Biochemist: The target is a DUF1428 domain-containing protein from Pseudomonadota: MAYIDGFLIPVRNEDRETYKAHELKWWPFFRDLGAQTLVAGWGDDVPAGKQTDFHRAVDLKDGETVVLAWMTWPDKETRDKAYKSMEERSKDDPDMAPEAMPFDGRRMVWGGFAPLIQEG

The starting nanobody, numbered sequentially along its chain, is: ELQLVESGGGLVQAGGSLTVSCAASGFIFSHFNMGWSRQAPGKERELVAAIIWDGDTYYADTVKGRFTISRDNAKNTLYLQMNSLKPEDTAMYYCAAKSGWIHAWDLSFYPYWGQGTQVTVSG

The predicted pose of the binder on its target:
């Protein structure tokens, strides 16, 4: 069963295509280090809740849409080694120059999830 | 190979000013987010300030308006200008570095740390 990195990301509506390009630029780095899939969904039918919801989770602003994304790994060890490898490579790899983020990274939510159920 | 070396700490009177610096080597400095944390005796390490690769800054509420973080990419050096110092600012000050934007404002995720420089505020 796959290990999961999960993300909630607040993205300005006018930056939808810029966000997509950003994700597709970095995906090969993760894939080459063992990531299996990347899925990103643009918020379409996201209801408001009484106590909490996707909007509150990322402090969503007017004119923004929440992105739900995840990346899968064969296991946690592979995922952890990949992030460590990217940190080591970033020390002297000019191809890993940072770019302006098409979203406010301070409001992004991210975490690692152990596989509980996998059907499909 | 990656090194972060803090300097400029010392004893200063309350109300005074001090600048600490961090000399960095062994990485492409302009690609990295940088930060300062501090640890007082018997206390947990806390964020002081961070400066992102693009120059954006963040400050803890306890130092906002008194401290200024800055970087000189040509000299591979991070600075913390500390004004209006208080006895509560007494701590070991640590330089930290991290690449990438994920958790760039959360120094607890920074993998690279210096040895620290002691700042003591008397009075």
């Amino acid at each position: 069963m796959a290990y999961i990195d999960g993300f909630l990301i607040p993205v300005r509506n006018e930056d939808r295509e810029t966000y997509k390009a950003h994700e597709l630029k970095w995906w090969p780095f993760f894939r080459d280090l063992g990531a299996q899939t990347l899925v990103a969904g643009w918020g379409d039918d996201v209801p408001a809740g009484k106590q909490t919801d996707f909007h509150r989770a990322v402090d969503l602003k007017d004119g923004e849409t929440v992105v739900l994304a995840w990346m899968t790994w064969p296991d946690k060890e592979t995922r952890d080694k990949a992030y460590k490898s990217m940190e080591e490579r970033s020390k002297d790899d000019p191809d890993m120059a940072p770019e302006a983020m098409p979203f406010d990274g301070r409001r992004m939510v991210w975490g690692g999830f152990a596989p509980l159920i996998q059907e499909g | 190979e990656l090194q972060l070396v803090e300097s400029g700490g010392g004893l200063v009177q309350a109300g005074g000013s001090l600048t600490v610096s961090c000399a960095a080597s062994g990485f492409i400095f302009s690609h990295f987010n940088m930060g300062w944390s501090r640890q007082a005796p018997g206390k947990e390490r806390e964020l002081v300030a961070a400066i992102i690769w693009d120059g954006d800054t963040y400050y803890a509420d306890t130092v906002k308006g008194r401290f200024t973080i800055s970087r000189d990419n040509a000299k591979n050096t991070l600075y913390l200008q500390m004004n209006s110092l208080k006895p509560e600012d007494t701590a070991m000050y640590y330089c930290a570095a991290k690449s990438g934007w994920i958790h760039a404002w959360d120094l607890s995720f920074y993998p690279y740390w210096g040895q620290g420089t002691q700042v003591t505020v008397s009075g």

Structural biologist: Every structure and binding outcome here is predicted by computation, and none is measured.

Biochemist: The first variant takes the binder's tryptophan 101 to arginine and tyrosine 112 to glycine, both in CDR3. What happens?

Structural biologist: Trp101 lies against the target's Met101, Phe103 and Met108, and Tyr112 against its Lys91. The pair is expected to hurt badly, and no reliable pose emerges. Arginine probably suits that greasy patch poorly, while glycine removes a whole ring, but their effects can't be separated.

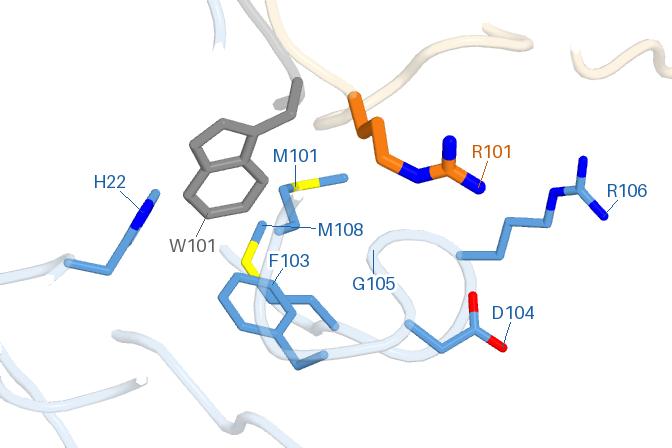
Tryptophan 101 to arginine is overlaid on the starting pose near target Met101, Phe103 and Met108, with the old side chain gray, the new orange and the target's residues blue. Dashes in these pictures mark polar contacts in a single prediction; some don't hold up in repeat predictions, and the text doesn't count them.

Biochemist: What about phenylalanine 27 to aspartate with tryptophan 53 to histidine?

Structural biologist: Phe27 in CDR1 touches target Lys91, and Trp53 in CDR2 covers target Pro98, Glu99 and Ala100. Compared with the template, our best design so far, this is expected to hurt greatly. The binder can't be placed with confidence, perhaps because both sites lose nonpolar surface.

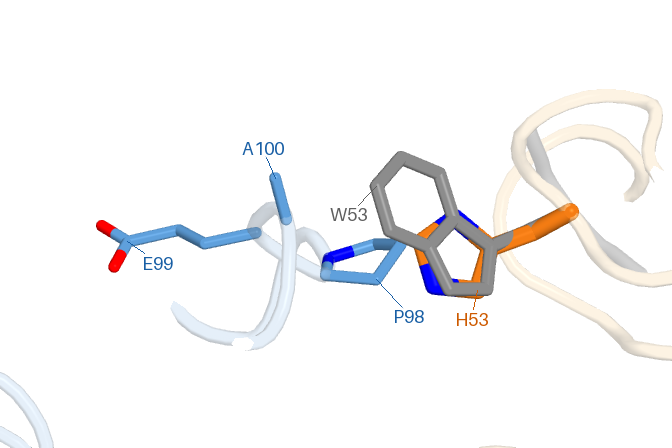
Tryptophan 53 to histidine is overlaid on the template's pose beside target Pro98, Glu99 and Ala100.

Biochemist: And serine 99 to arginine with proline 111 to histidine, in CDR3?

Structural biologist: Ser99 hydrogen-bonds to the target's Glu87 and Ser90, and Pro111 rests on that same glutamate. The replacements are expected to hurt. The pose is uncertain, but the larger side chains may crowd this helix, even though arginine complements its glutamate in charge.

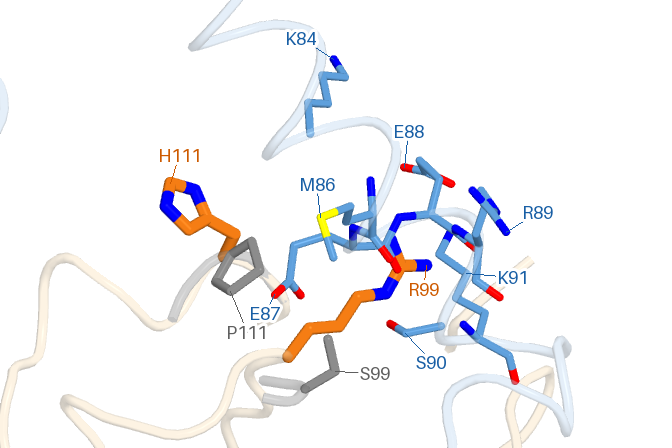
Serine 99 to arginine and proline 111 to histidine are overlaid near target Glu87 and Ser90.

Biochemist: How does tyrosine 112 to lysine fare alone?

Structural biologist: The tyrosine leans on target Lys91, and replacing it is expected to hurt. No dependable pose results. A ring can lie along a lysine's hydrocarbon stem, whereas a second lysine might repel it.

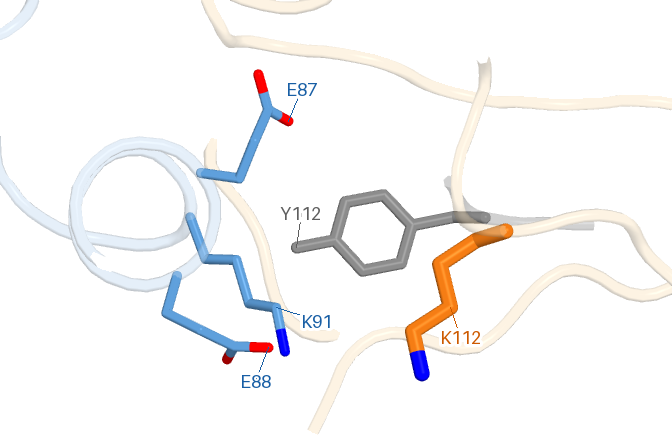
Tyrosine 112 to lysine is overlaid near target Glu87, Glu88 and Lys91.

Biochemist: What of isoleucine 28 to threonine with histidine 31 to arginine, in CDR1?

Structural biologist: Ile28 shares a backbone-to-backbone hydrogen bond with target Lys91 and touches target Asp92. His31 sits on the target's Pro94, Ala97 and Pro98. This combination is expected to hurt severely. Without a trustworthy pose, the contacts can't tell us which replacement is responsible.

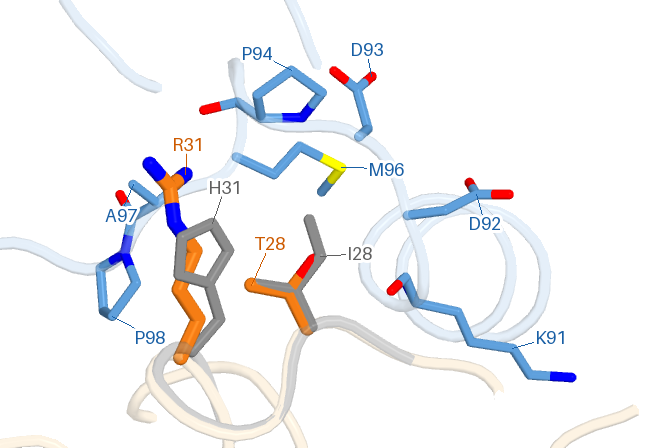
Isoleucine 28 to threonine and histidine 31 to arginine are overlaid along the target from Lys91 to Pro98.

Biochemist: And tyrosine 112 to arginine?

Structural biologist: This again exchanges the ring beside target Lys91, and it too is expected to hurt, leaving the placement unclear. With both positive side chains faring poorly despite nearby target glutamates, I infer that the position favors aromatic packing or disfavors positive charge.

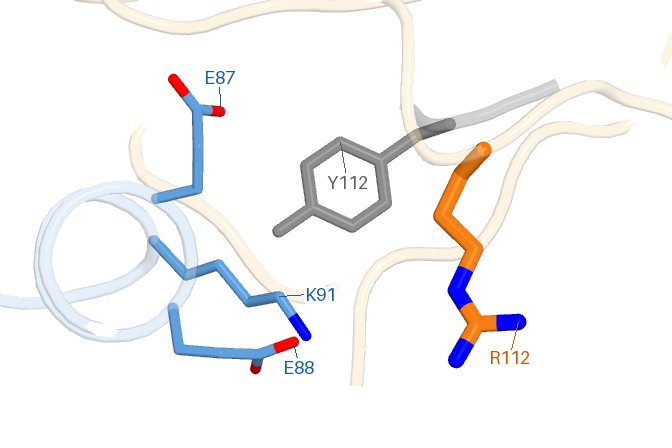
Tyrosine 112 to arginine is overlaid beside target Glu87, Glu88 and Lys91.

Biochemist: Suppose we take glycine 26 to glutamine and histidine 31 to valine?

Structural biologist: In CDR1, Gly26 only grazes target Lys91, while His31 meets target Pro94, Ala97 and Pro98. The variant is expected to hurt a great deal, and has no convincing pose. The loop may need glycine's flexibility, histidine's flat ring, or both.

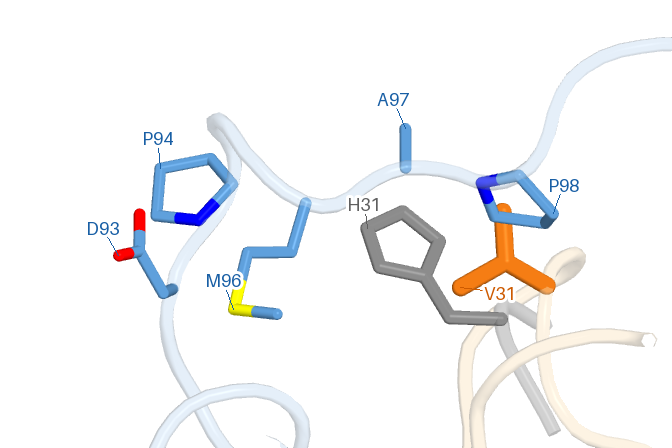
Histidine 31 to valine is overlaid near target Pro94, Ala97 and Pro98.

Biochemist: What about isoleucine 28 to tryptophan with phenylalanine 32 to aspartate?

Structural biologist: Ile28 contacts the target's Lys91 and Asp92, and its CDR1 neighbor Phe32 covers the target's Ser90 and Lys91. Together they are expected to hurt when replaced this way. The pose is unresolved; tryptophan may be too bulky, or aspartate costly to shield from water.

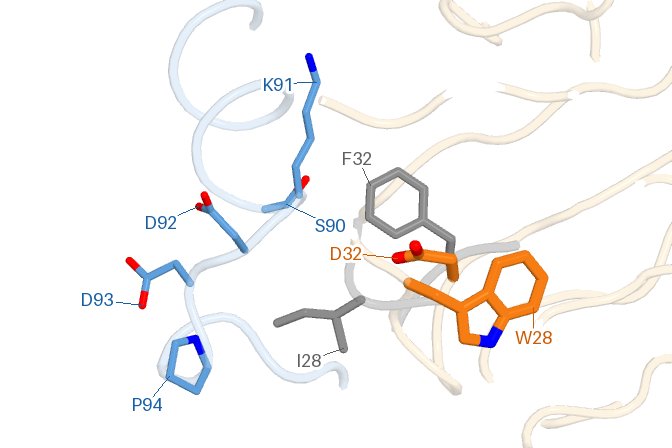
Isoleucine 28 to tryptophan and phenylalanine 32 to aspartate are overlaid near target Ser90, Lys91 and Asp92.

Biochemist: And isoleucine 28 to threonine with isoleucine 52 to serine?

Structural biologist: Ile28 has its backbone bond to target Lys91, while Ile52 in CDR2 makes no consistent target contact. This pair is expected to help greatly, and becomes the template. Thr28 keeps that bond and adds a side-chain hydrogen bond to the same lysine's backbone. Binder Asp54 gains a salt bridge to target Arg106, and Trp101 trades target Phe103 for Trp26 and Met86. Trp53 leaves target Ala100, and Ser99 loses its side-chain bond to target Glu87. Threonine's hydroxyl may anchor CDR1, or Ser52 may let the loops settle differently, so neither gets sole credit.

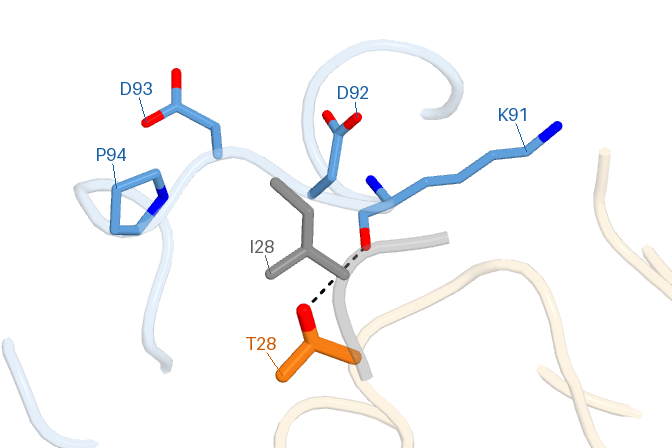
Isoleucine 28 to threonine is shown beside target Lys91 and Asp92.

Biochemist: On that template, what does histidine 31 to asparagine do?

Structural biologist: His31 now rests on target Ala97 and Pro98. The replacement is expected to hurt. Asparagine keeps both contacts, though binder Trp101 loses one with target His22. The local contacts offer little explanation; perhaps a ring fits this surface better than an amide.

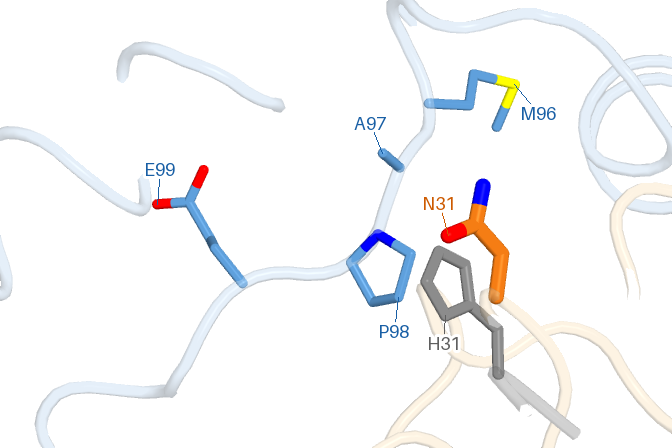
Histidine 31 to asparagine is shown with target Ala97 and Pro98.

Biochemist: And histidine 31 to arginine by itself?

Structural biologist: Starting from the same contacts with target Ala97 and Pro98, this is also expected to hurt. Yet arginine retains them, hydrogen-bonds to the target's Pro94 backbone and forms a salt bridge with its Glu99. Those additions may not repay the cost of immobilizing a long side chain and stripping away its water. Histidine's compact ring seems preferred.

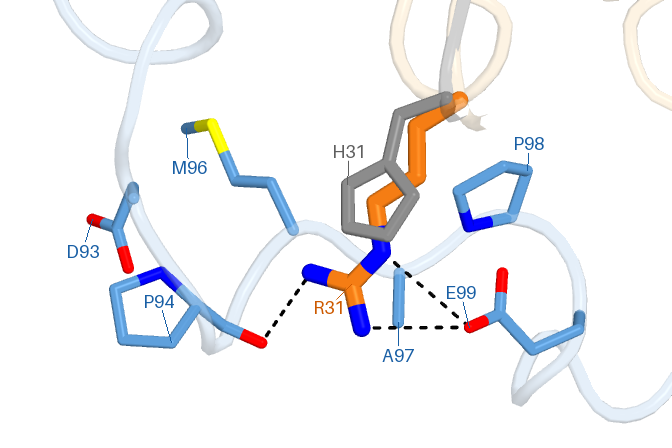
Histidine 31 to arginine is shown with target Pro94, Ala97, Pro98 and Glu99.

Biochemist: How about lysine 98 to asparagine with alanine 104 to arginine, in CDR3?

Structural biologist: Lys98 brushes target Glu87, and Ala104 sits against target Gly105. These replacements are expected to hurt markedly, with no credible pose. One removes a positive charge near a glutamate, and the other adds bulk and positive charge near target Arg106. Either could be costly.

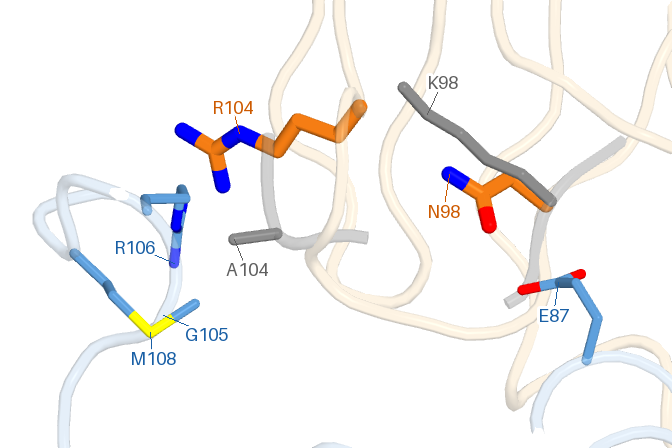
Lysine 98 to asparagine and alanine 104 to arginine are overlaid near target Glu87, Gly105 and Arg106.

Biochemist: What comes of aspartate 56 to tryptophan with phenylalanine 109 to arginine?

Structural biologist: Asp56 in CDR2 forms a salt bridge with target Arg106, and Phe109 in CDR3 has no stable target contact. The variant is expected to help, so both replacements enter the template. Trp56 lies against target Arg106, plausibly offering an aromatic face to its charge while binder Asp54 still supplies a salt bridge. Arg109 comes near the like-charged target Arg79, which doesn't explain a gain, but neither replacement is isolated here.

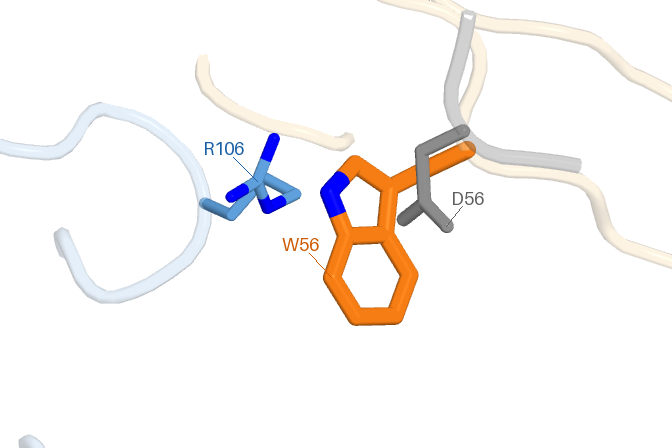
Aspartate 56 to tryptophan is shown beside target Arg106.

Biochemist: And glycine 100 to phenylalanine with proline 111 to asparagine?

Structural biologist: In CDR3, Gly100 just reaches target Pro98, and Pro111 rests on target Glu87. This is expected to hurt substantially. Phe100 settles against the target's Trp26, Met96 and Pro98, but binder Trp101 loses target His22, Trp26 and Met96 while picking up Tyr83. Asn111 scarcely meets the glutamate. The new ring may be displacing the tryptophan, although losing proline's rigidity could also matter.

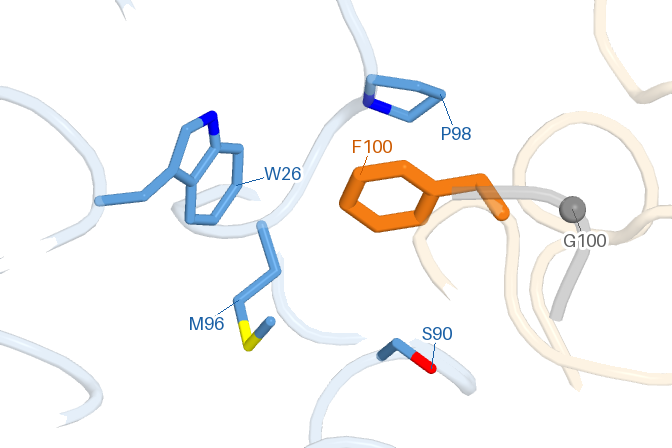
Glycine 100 to phenylalanine is shown among target Trp26, Met96 and Pro98.

Biochemist: What about glycine 26 to proline with tryptophan 53 to tyrosine?

Structural biologist: Gly26 lightly touches target Lys91, and Trp53 spans target Pro98 and Glu99. The pair is expected to hurt badly, leaving no reliable placement. Proline could strain CDR1, and tyrosine's smaller ring may cover the target less well.

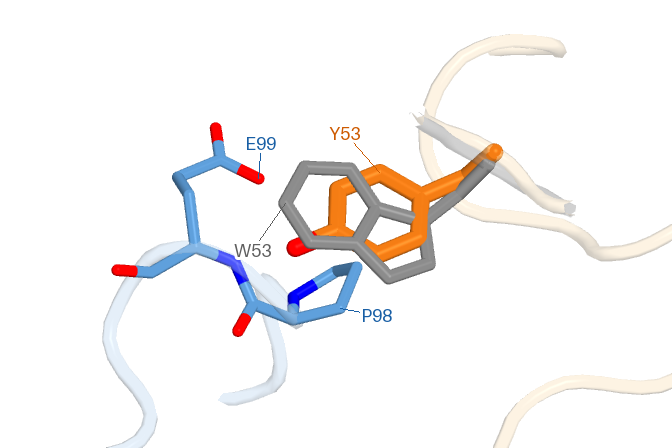
Tryptophan 53 to tyrosine is overlaid beside target Pro98 and Glu99.

Biochemist: And tryptophan 101 to valine with arginine 109 to tryptophan?

Structural biologist: Trp101 nestles among the target's His22, Trp26, Met86, Met96 and Met101, while Arg109 is near its Arg79. This variant is expected to hurt severely, and its pose is uncertain. Valine is probably too small for that largely hydrophobic pocket, though Trp109 may contribute.

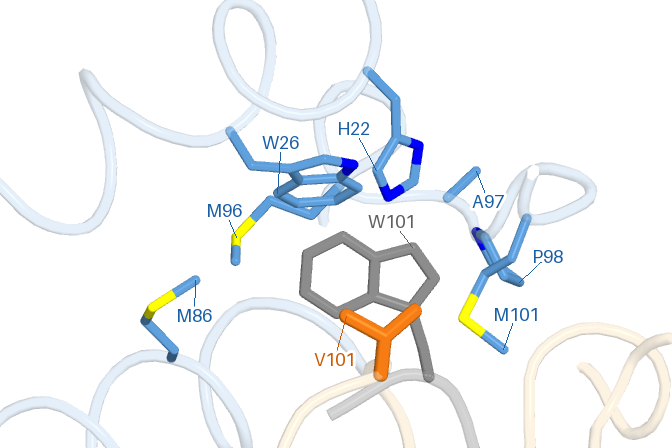
Tryptophan 101 to valine is shown with target His22, Trp26, Met86, Met96 and Met101.

Biochemist: What does alanine 104 to serine do?

Structural biologist: In this template, Ala104 contacts target Met108. Serine is expected to help, and is carried forward. It only skims target Trp110, but CDR3 shifts around it. Lys98 gains a salt bridge to target Glu87, Ile102 reaches target Trp110, and His103 meets target Arg106. In exchange, Ile102 leaves target Glu87 and Met96, and His103 loses its hydrogen bond to that glutamate. The benefit therefore looks indirect, coming from how the loop sits.

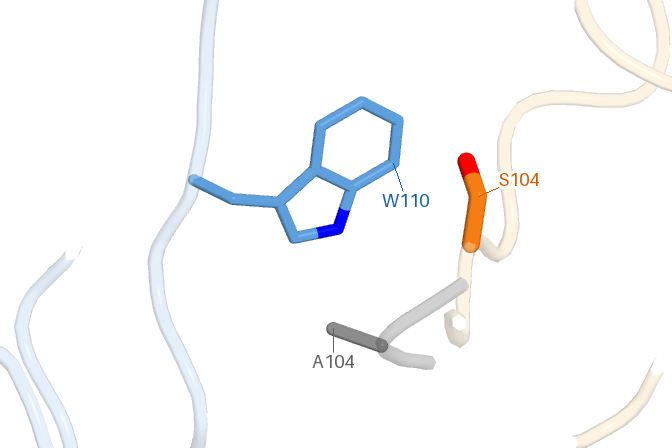
Alanine 104 to serine is shown near target Trp110, with the earlier binder laid onto the variant's pose.

Biochemist: How about phenylalanine 32 to tyrosine with tryptophan 53 to proline?

Structural biologist: Phe32 covers target Ser90 and Lys91, and Trp53 covers target Pro98 and Glu99. The combination is expected to hurt greatly. Tyr32 keeps its packing and adds hydrogen bonds to the target backbone at Glu87 and Lys91, but Pro53 reaches only target Pro98. Binder Asp54 trades its salt bridge for contacts with target Ala100 and Met101, and Trp56 gains target Asp104. Ser99 loses its bond to target Ser90, and Trp101 loses target Met96. Proline may reshape CDR2, though tyrosine can't be cleared.

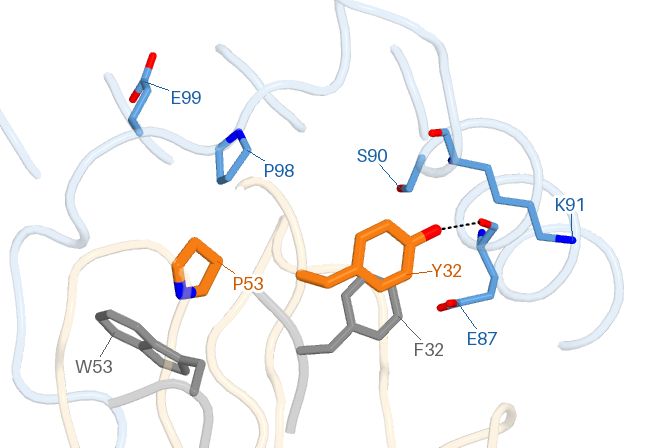
Phenylalanine 32 to tyrosine and tryptophan 53 to proline are shown with target Glu87, Ser90, Lys91, Pro98 and Glu99.

Biochemist: Which design comes out best overall?

Structural biologist: The one carrying Thr28, Ser52, Trp56, Ser104 and Arg109, which has a confidently modelled interface and is predicted to be far better than the start: ELQLVESGGGLVQAGGSLTVSCAASGFTFSHFNMGWSRQAPGKERELVAAISWDGWTYYADTVKGRFTISRDNAKNTLYLQMNSLKPEDTAMYYCAAKSGWIHSWDLSRYPYWGQGTQVTVSG

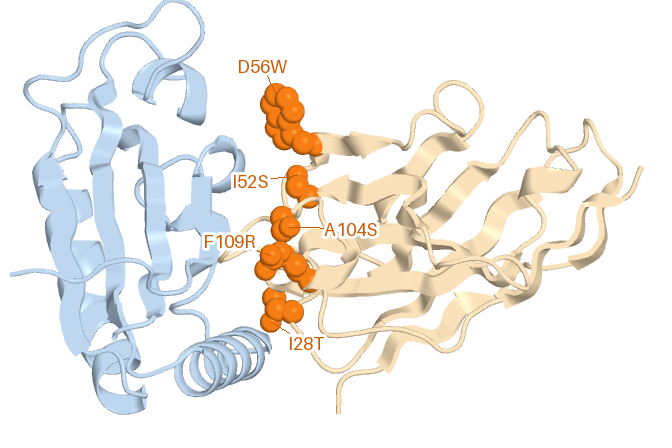
The whole final complex shows the target in pale blue and the binder in pale orange, with side chains that differ from the start as orange spheres.

Biochemist: So what does this target want from a binder?

Structural biologist: The predictions favor a large aromatic at binder position 101, filling the pocket of target Trp26, Met86, Met96 and Met101, with hydrophobic Ile102 against target Tyr83, Met86 and Trp110. Around target Lys91 they favor the binder's Phe27, Phe32 and Tyr112 rings and Thr28's hydrogen bonds. Target Glu87 takes the binder's positive Lys98, small polar Ser99 and Pro111. The patch around target Pro98 suits the rings of His31 and Trp53, while target Arg106 pairs with acidic Asp54 and aromatic Trp56.

They disfavor positive charge at binder position 112, and asparagine or arginine at 31. Less certainly, since the evidence comes from paired replacements, they favor keeping glycine at 26 and 100, avoiding bulk at 99 and 104, and leaving the tryptophans at 53 and 101 intact. Extra contacts alone don't ensure better predicted binding, especially when they disturb existing ones.